Nanobody mutations against a sigma-70 family sigma factor

The target is a sigma-70 family RNA polymerase sigma factor from Colwelliaceae.

Target sequence: MRLNHKNNFGRISISGFNQLISRSVIEKAQANDQQSRAQIYKTYANACYTLAYRLCYEQMLAEDIVSEVFIKAFSQLHQFRFQGPFPGWLRRIVVHESFNKIKSERKFYTTNDEEILEIETTDLFSTNWLSACIDLDYLLKQLPPKQRAVMILHELEGFKHKEIAELFGKSESFSKTTLTRAYQSLKMMVTEQEQQHALK

Starting nanobody, numbered sequentially along the chain: DVQLVESGGGLVQPGGSLRLSCAASGDISRVLWMGWYRQAPGKQRELVATIFYNGDTTYADSVKGRFTISRDNAKNTVYLQMNSLRPEDTAVYYCNAYIVRGRFGLYDYWGQGTLVTVSS

In silico complex, binder last:
């Protein structure tokens, strides 16, 4: 298998967690300053919603997740010790709360595990992926829920396979295999879309 | 539209107690937190207490152990129980709420305030 991970995909800032916020704002929020907490919310709420929505593709569920994320984040803000970027700390809360909600509603469940299809490797994802930002959510929405989650977490949000495996309660092999299946599914969708466009 | 209405202010002797109420009405289904602020004459407004949607609370150091914030969800009302009042607690007390509107808009709402006077 050839890996065609031309990695502009993860670099494009499709994740809204690249926004910066000053250390002094975070420190004030840790000291219960409500304007600083409101600023943190306003800075990251859209990023939190976008990630939660991509994991579930349900507007009401994603809005509920965002509200619970910020309540938990502000309740636990004293635990943030500046050992890594604050947006990364907040993102992990989004991911954990999203998984809790999705699992409790059984939205990762599928009645048919995907088979691994042997697909000849081609450069199908090369040039066309550079313009895919407009179509990204359309393609992600079509993926099976587990494939979508692994694709988003690994390729868009920079999570490692070990971390993704822990979120699912599975092995690293599960995460790696699921990502491969996600790319195979995307490859088939792009090929099918090109055929439909050519017939018009 | 959101409205916050404070009540319970008044004149009290040092060492006394008051209970402030803040009744919330309107589109309040997505309140993230509510709180009490106070502003003494000639001073900046300061945070007194916060209650989050999950029931967690925080307090300014100057009021810890004397003030308690609480909420009655059935009445959409937040309370501030103020015990062992001191002259330096004299201020206009304001209720405040942070409410999500739309997908992720955050708006702060304020009451008109209620005066608390602590004097002998």
């Amino acid at each position: 298998m050839r890996l065609n991970h031309k990695n502009n995909f993860g670099r494009i800032s499709i994740s809204g967690f690249n926004q910066l916020i000053s250390r002094s704002v975070i420190e004030k929020a840790q000291a219960n300053d409500q304007q600083s907490r409101a600023q943190i919310y306003k800075t990251y709420a859209n990023a939190c919603y976008t990630l939660a929505y991509r994991l579930c593709y349900e507007q009401m569920l994603a809005e509920d997740i965002v509200s619970e994320v910020f309540i938990k984040a502000f309740s636990q803000l004293h635990q943030f010790r500046f050992q890594g970027p604050f947006p990364g700390w907040l993102r992990r809360i989004v991911v954990h709360e999203s998984f809790n909600k999705i699992k409790s509603e059984r939205k990762f469940y599928t009645t048919n595990d995907e088979e691994i299809l042997e697909i000849e490797t081609t450069d199908l994802f090369s040039t066309n992926w550079l313009s895919a930002c407009i179509d990204l959510d359309y393609l992600l929405k079509q993926l099976p829920p587990k494939q979508r989650a692994v694709m988003i977490l690994h390729e868009l949000e920079g999570f490692k396979h070990k971390e993704i495996a822990e979120l699912f309660g599975k092995s690293e092999s599960f995460s790696k295999t699921t990502l491969t299946r996600a790319y195979q599914s995307l490859k088939m969708m792009v090929t099918e879309q090109e055929q439909q466009h050519a017939l018009k | 539209d959101v409205q916050l209405v404070e009540s319970g202010g008044g004149l009290v002797q040092p060492g006394g107690s008051l209970r402030l109420s803040c009744a919330a009405s309107g589109d309040i289904s997505r309140v993230l937190w509510m709180g009490w602020y106070r502003q003494a004459p000639g001073k900046q407004r300061e945070l007194v207490a916060t209650i989050f949607y999950n029931g967690d609370t925080t307090y300014a150091d100057s009021v810890k152990g004397r003030f308690t914030i609480s909420r009655d969800n059935a009445k959409n009302t937040v309370y501030l129980q103020m015990n062992s009042l001191r002259p330096e607690d004299t201020a206009v007390y304001y209720c405040n709420a942070y409410i999500v509107r739309g997908r992720f808009g955050l708006y702060d709402y304020w009451g008109q305030g209620t005066l608390v006077t602590v004097s002998s």

All structures and effects described here are computed by a prediction model, and real binding may differ.

What does W33L do to the starting design, our first incumbent? The binder's W33, in CDR1, hydrogen bonds to target Q34 and rests against Q34, R37 and F74. Prediction: binding is weaker. The model cannot place this variant with confidence. Leucine has neither the broad ring nor the hydrogen-bond donor of tryptophan, and either loss could matter.

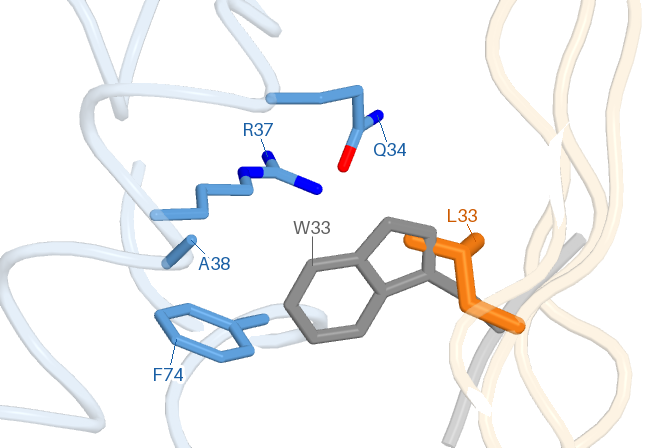
W33L overlaid on the incumbent's pose by target Q34, R37, A38 and F74, with the old side chain gray, the new one orange and target residues blue. These views use one predicted model apiece and draw its polar contacts as dashes; the text follows the consensus of the predictions, so the two can differ.

How does D56H fare? In the binder's CDR2, D56 makes a hydrogen bond to target S75. Prediction: binding is essentially unchanged, and the incumbent stays. Histidine lies against S75 without the hydrogen bond, which suggests that this bond is dispensable when another polar side chain maintains the contact.

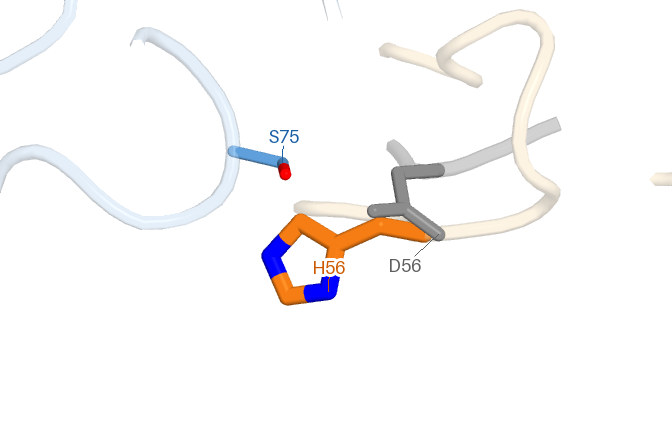
D56H beside target S75.

What follows from L106V? The binder's L106, in CDR3, touches A38, Y41 and K42 along a target helix. Prediction: the modelled interface deteriorates. No reliable pose emerges. Valine is still hydrophobic, but it is shorter and may fail to reach across these residues.

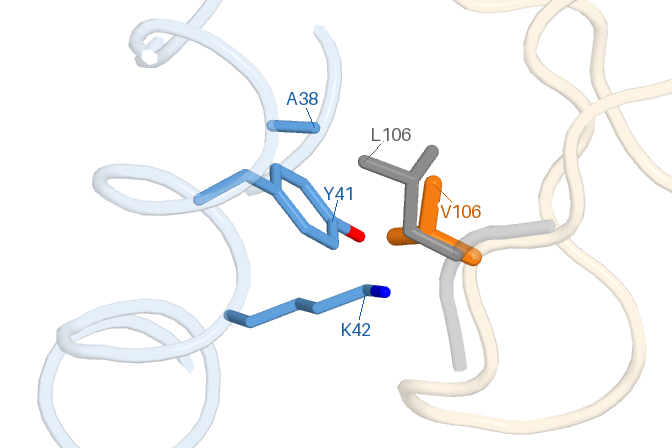
L106V with target A38, Y41 and K42.

What is the effect of V100I? This CDR3 valine of the binder sits against target Y41. Prediction: the effect is negative. The variant's position on the target is uncertain. Isoleucine adds just one methylene group, so space may be tight here, although the contacts do not establish a cause.

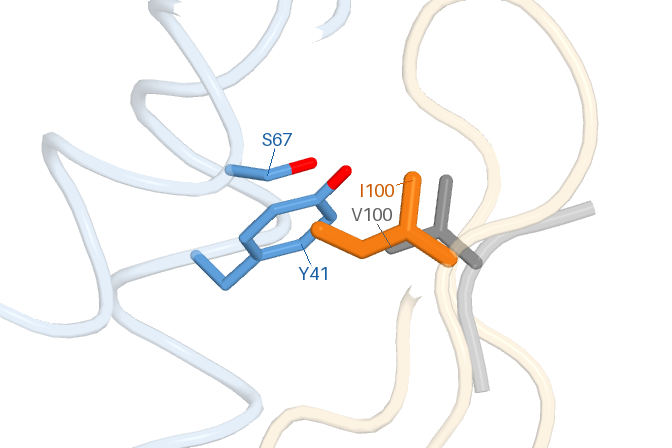
V100I near target Y41 and S67.

How does the complex respond to Y98L? The binder's Y98, in CDR3, lies against the small side chain of target A38. Prediction: the mutation greatly destabilizes the complex. No dependable binding geometry is found. That one contact hardly explains so large an effect; the aromatic ring may also support the binder's own loops.

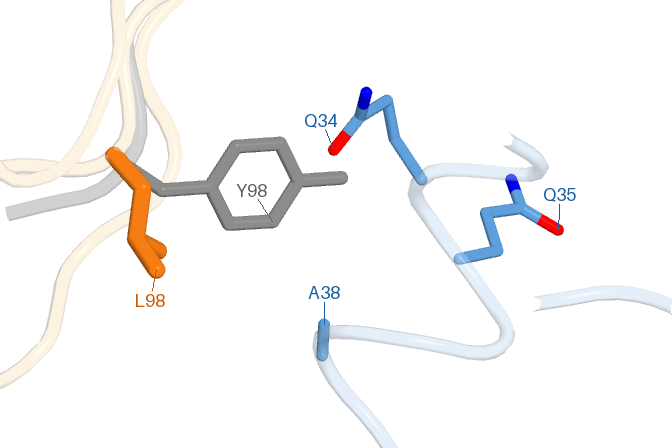
Y98L superimposed on the incumbent's pose, with target Q34, Q35 and A38.

What happens with L32D? In the binder's CDR1, L32 nestles among target Y41, S67 and I71. Prediction: binding is much weaker. The model settles on no trustworthy arrangement. Aspartate brings a charge to a largely nonpolar patch, where it would probably give up water without finding a compensating partner.

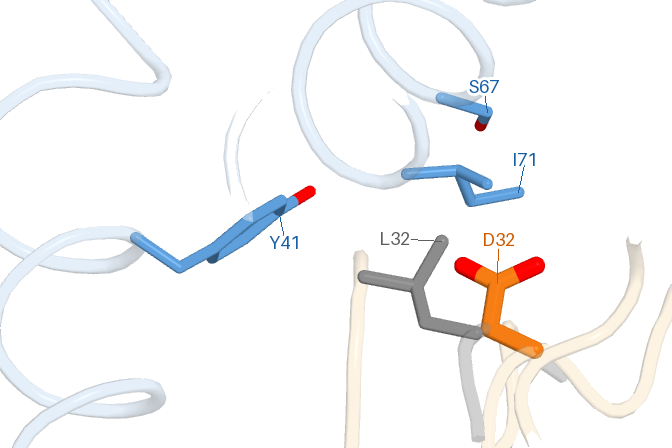
L32D laid onto the incumbent's pose among target Y41, S67 and I71.

What does F104W do? The binder's F104, in CDR3, covers target A45, N46 and Y49. Prediction: the mutation weakens binding. The variant cannot be docked with confidence. Tryptophan preserves the aromatic character, but its double ring may be too bulky for this site.

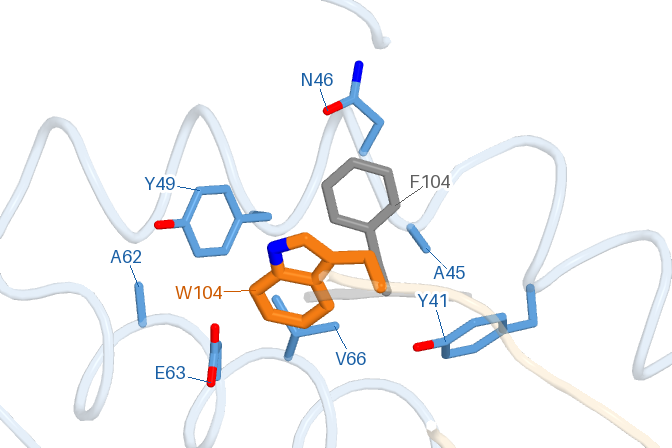
F104W overlaid on the incumbent's pose, with target Y41, A45, N46, Y49, E63 and V66.

How does T58E fare? The binder's T58, in CDR2, touches N32 in a target loop. Prediction: binding is much stronger, and this variant becomes the incumbent. Glutamate keeps the N32 contact and forms a salt bridge with target R37. Elsewhere, binder F52 and D56 now press against target S75, and the backbone of binder F104 hydrogen bonds to target Y41. The longer, negatively charged side chain probably supplies an anchor that helps the whole interface settle.

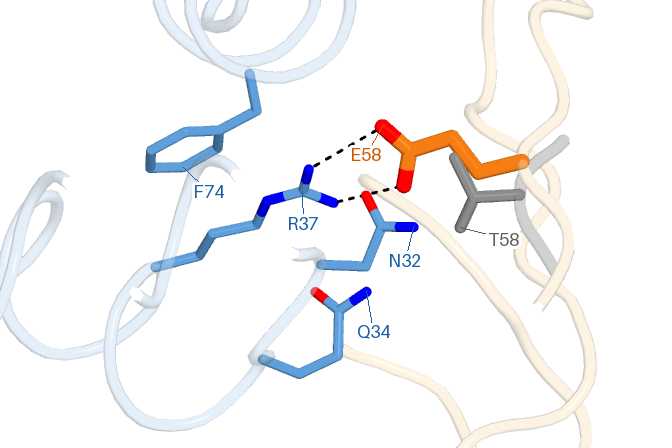
T58E with target N32, Q34, R37 and F74.

What follows from D56L, with E58 now in place? The binder's D56 both hydrogen bonds to target S75 and rests against it. Prediction: the modelled interface deteriorates sharply. No convincing pose remains. Histidine gave up the same hydrogen bond at no evident cost, albeit before T58E, so the likelier problem is a branched, nonpolar side chain in a polar setting.

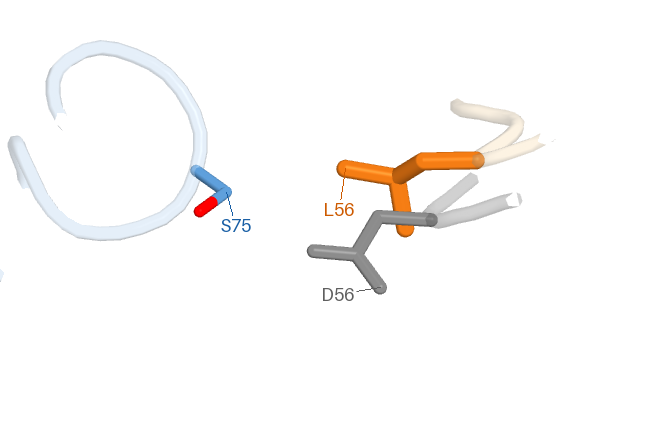
D56L beside target S75.

What is the effect of F52A? The binder's F52, in CDR2, lies against target F74 and S75. Prediction: the effect is strongly negative. The binder's placement becomes uncertain. Trimming the ring to a methyl group removes the chance of aromatic packing with F74 and probably leaves a gap.

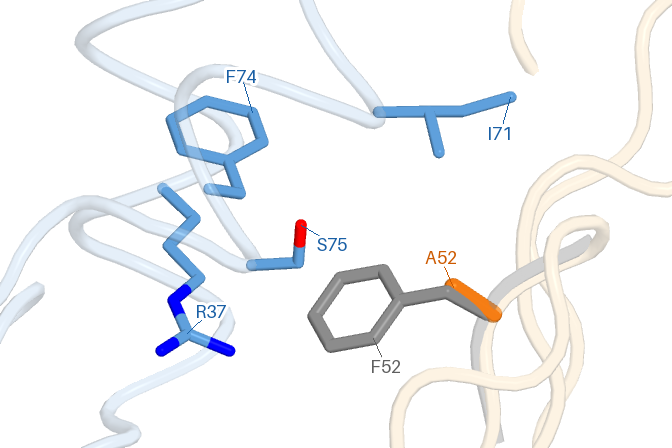
F52A superimposed on the incumbent's pose, with target R37, I71, F74 and S75.

How does the complex respond to F104L? The binder's F104 now contacts target Y41, A45, N46 and Y49, and its backbone hydrogen bonds to Y41. Prediction: the mutation stabilizes the complex, and it joins T58E in the incumbent. Leucine retains the backbone bond and the contacts with A45, N46 and Y49, while trading packing on Y41 for packing on target V66. Together with the tryptophan result, this suggests that a compact hydrophobic side chain fits better than a large ring.

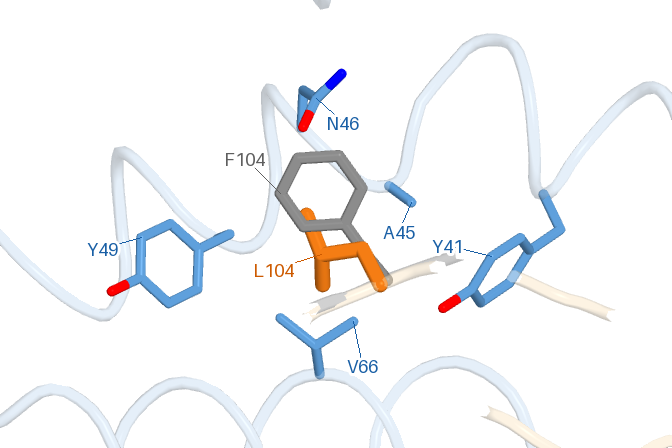
F104L with target Y41, A45, N46, Y49 and V66.

What happens with R101K? The binder's R101 lies in CDR3 and has no persistent contact with the target. Prediction: there is no appreciable change, so R101 is kept. Lysine finds no lasting partner either. Exchanging one positive side chain for another away from the contact surface plausibly leaves the interface as it was.

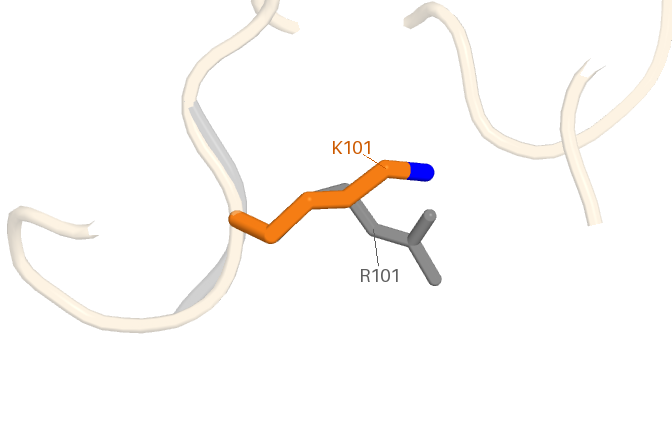
R101K, with no target residue close enough to be drawn.

What does L106R do? In the incumbent, binder L106 rests on target A38 and Y41. Prediction: the mutation weakens binding considerably. The model offers no reliable complex. Arginine puts a long, charged group on a nonpolar patch, with the like charge of target K42 nearby. Since valine also fared poorly, both the shape and the hydrophobicity of leucine seem to matter.

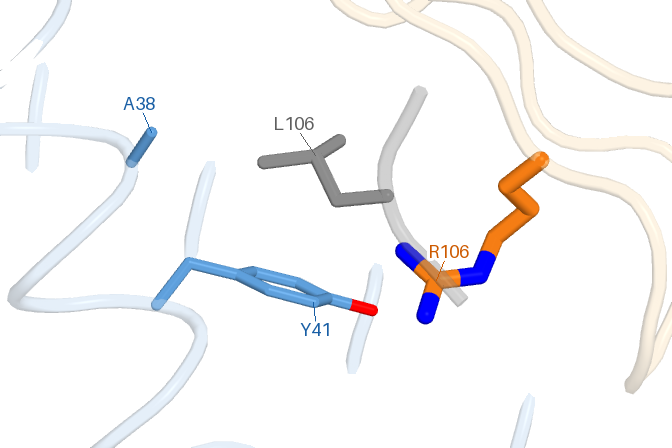
L106R laid onto the incumbent's pose by target A38 and Y41.

How does D108E fare? This aspartate in the binder's CDR3 makes no consistent contact with the target. Prediction: the effect is about neutral, and the mutation is not carried forward. The longer glutamate just grazes target Q35, apparently too lightly to make a difference.

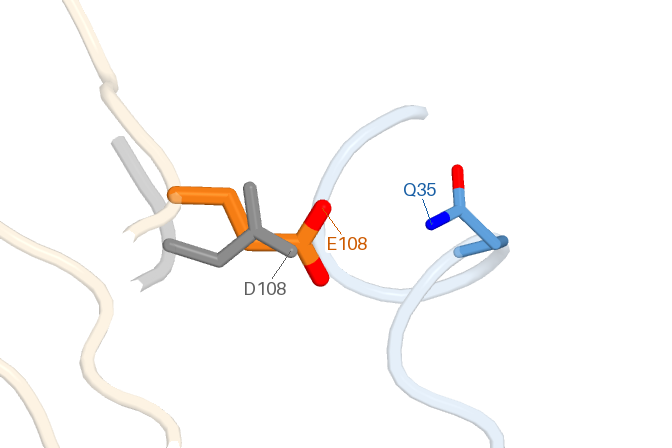
D108E near target Q35.

What follows from G105D? The binder's G105 sits between L104 and L106 in CDR3, without a stable target contact of its own. Prediction: binding stays much the same, and the incumbent is retained. Aspartate also stays clear of the target, although binder V100 regains a contact with target Y41 that had lapsed. The loop seems able to accommodate a charged side chain that does not meet the target.

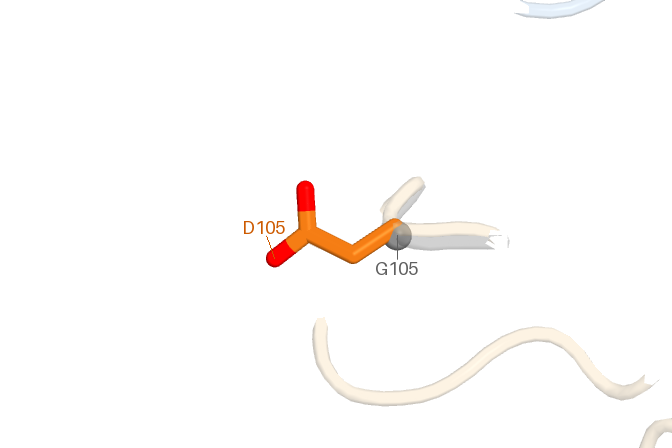
G105D, with no target residue within drawing range.

What is the effect of L104D? The binder's L104 touches target A45, N46, Y49 and V66, with a backbone hydrogen bond to Y41. Prediction: binding is far weaker. No well-defined pose is obtained. Aspartate could in principle make the same backbone bond, so the likely causes are lost hydrophobic packing and a charge pushed against a mostly nonpolar surface. The same residue was tolerated one position along, which shows how much the local surroundings matter.

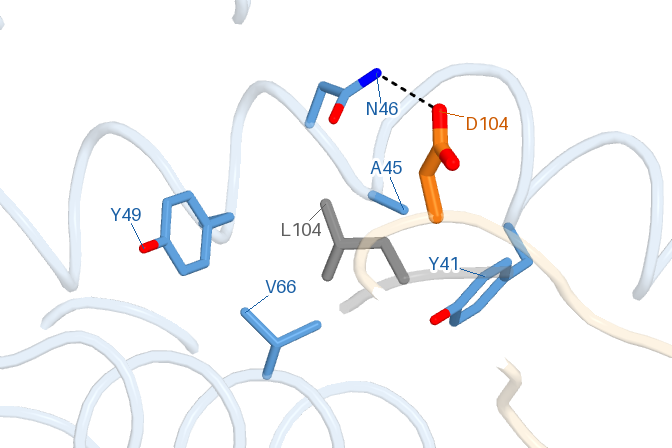
L104D with target Y41, A45, N46, Y49 and V66.

The best design overall carries T58E and F104L. Its modelled interface is confident, and its predicted binding is much stronger than that of the starting nanobody.

Final sequence: DVQLVESGGGLVQPGGSLRLSCAASGDISRVLWMGWYRQAPGKQRELVATIFYNGDTEYADSVKGRFTISRDNAKNTVYLQMNSLRPEDTAVYYCNAYIVRGRLGLYDYWGQGTLVTVSS

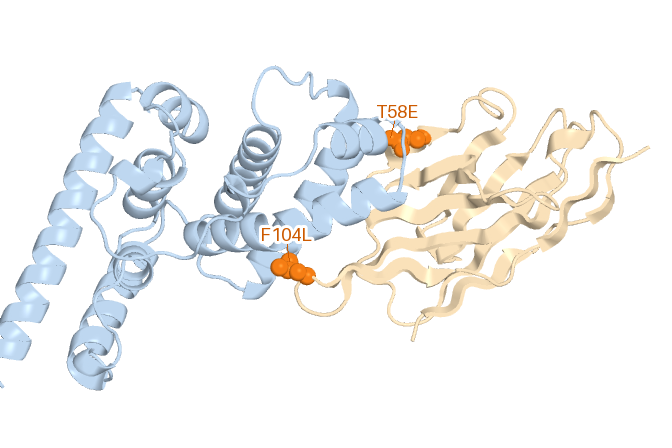
The whole final complex, with the target pale blue, the binder pale orange and the side chains that differ from the start as orange spheres.

What does this target want from a binder? Around target N32, Q34, R37 and F74, the predictions favor aromatic packing combined with well-placed polar groups. Binder W33 spans Q34, R37 and F74 and hydrogen bonds to Q34, while F52 covers F74 and S75. Glutamate at binder position 58, paired with target R37, gives the largest predicted gain. Binder Y98, which touches target Q34 in the final model, is also best kept, and position 56 appears to need a polar residue facing target S75.

Around target Y41, the predictions favor hydrophobic side chains of closely matched size. Leucine suits binder position 32 against target Y41, S67 and I71, position 106 against A38 and Y41, and position 104 against A45, N46, Y49 and V66. Valine is preferred to isoleucine at binder position 100. The final model also has binder T50 hydrogen bonded to target Q34, L47 on N32, Y53 and N54 on I71, and R103 in a salt bridge with E63, but these positions were not varied, so their importance is untested.

The predictions argue against charge at binder positions 32, 104 and 106, against shrinking the rings at 33, 52 and 98, and against tryptophan at 104, valine at 106 or leucine at 56. Binder positions 101, 105 and 108 make little or no contact, and the mutations tried there leave predicted binding about the same.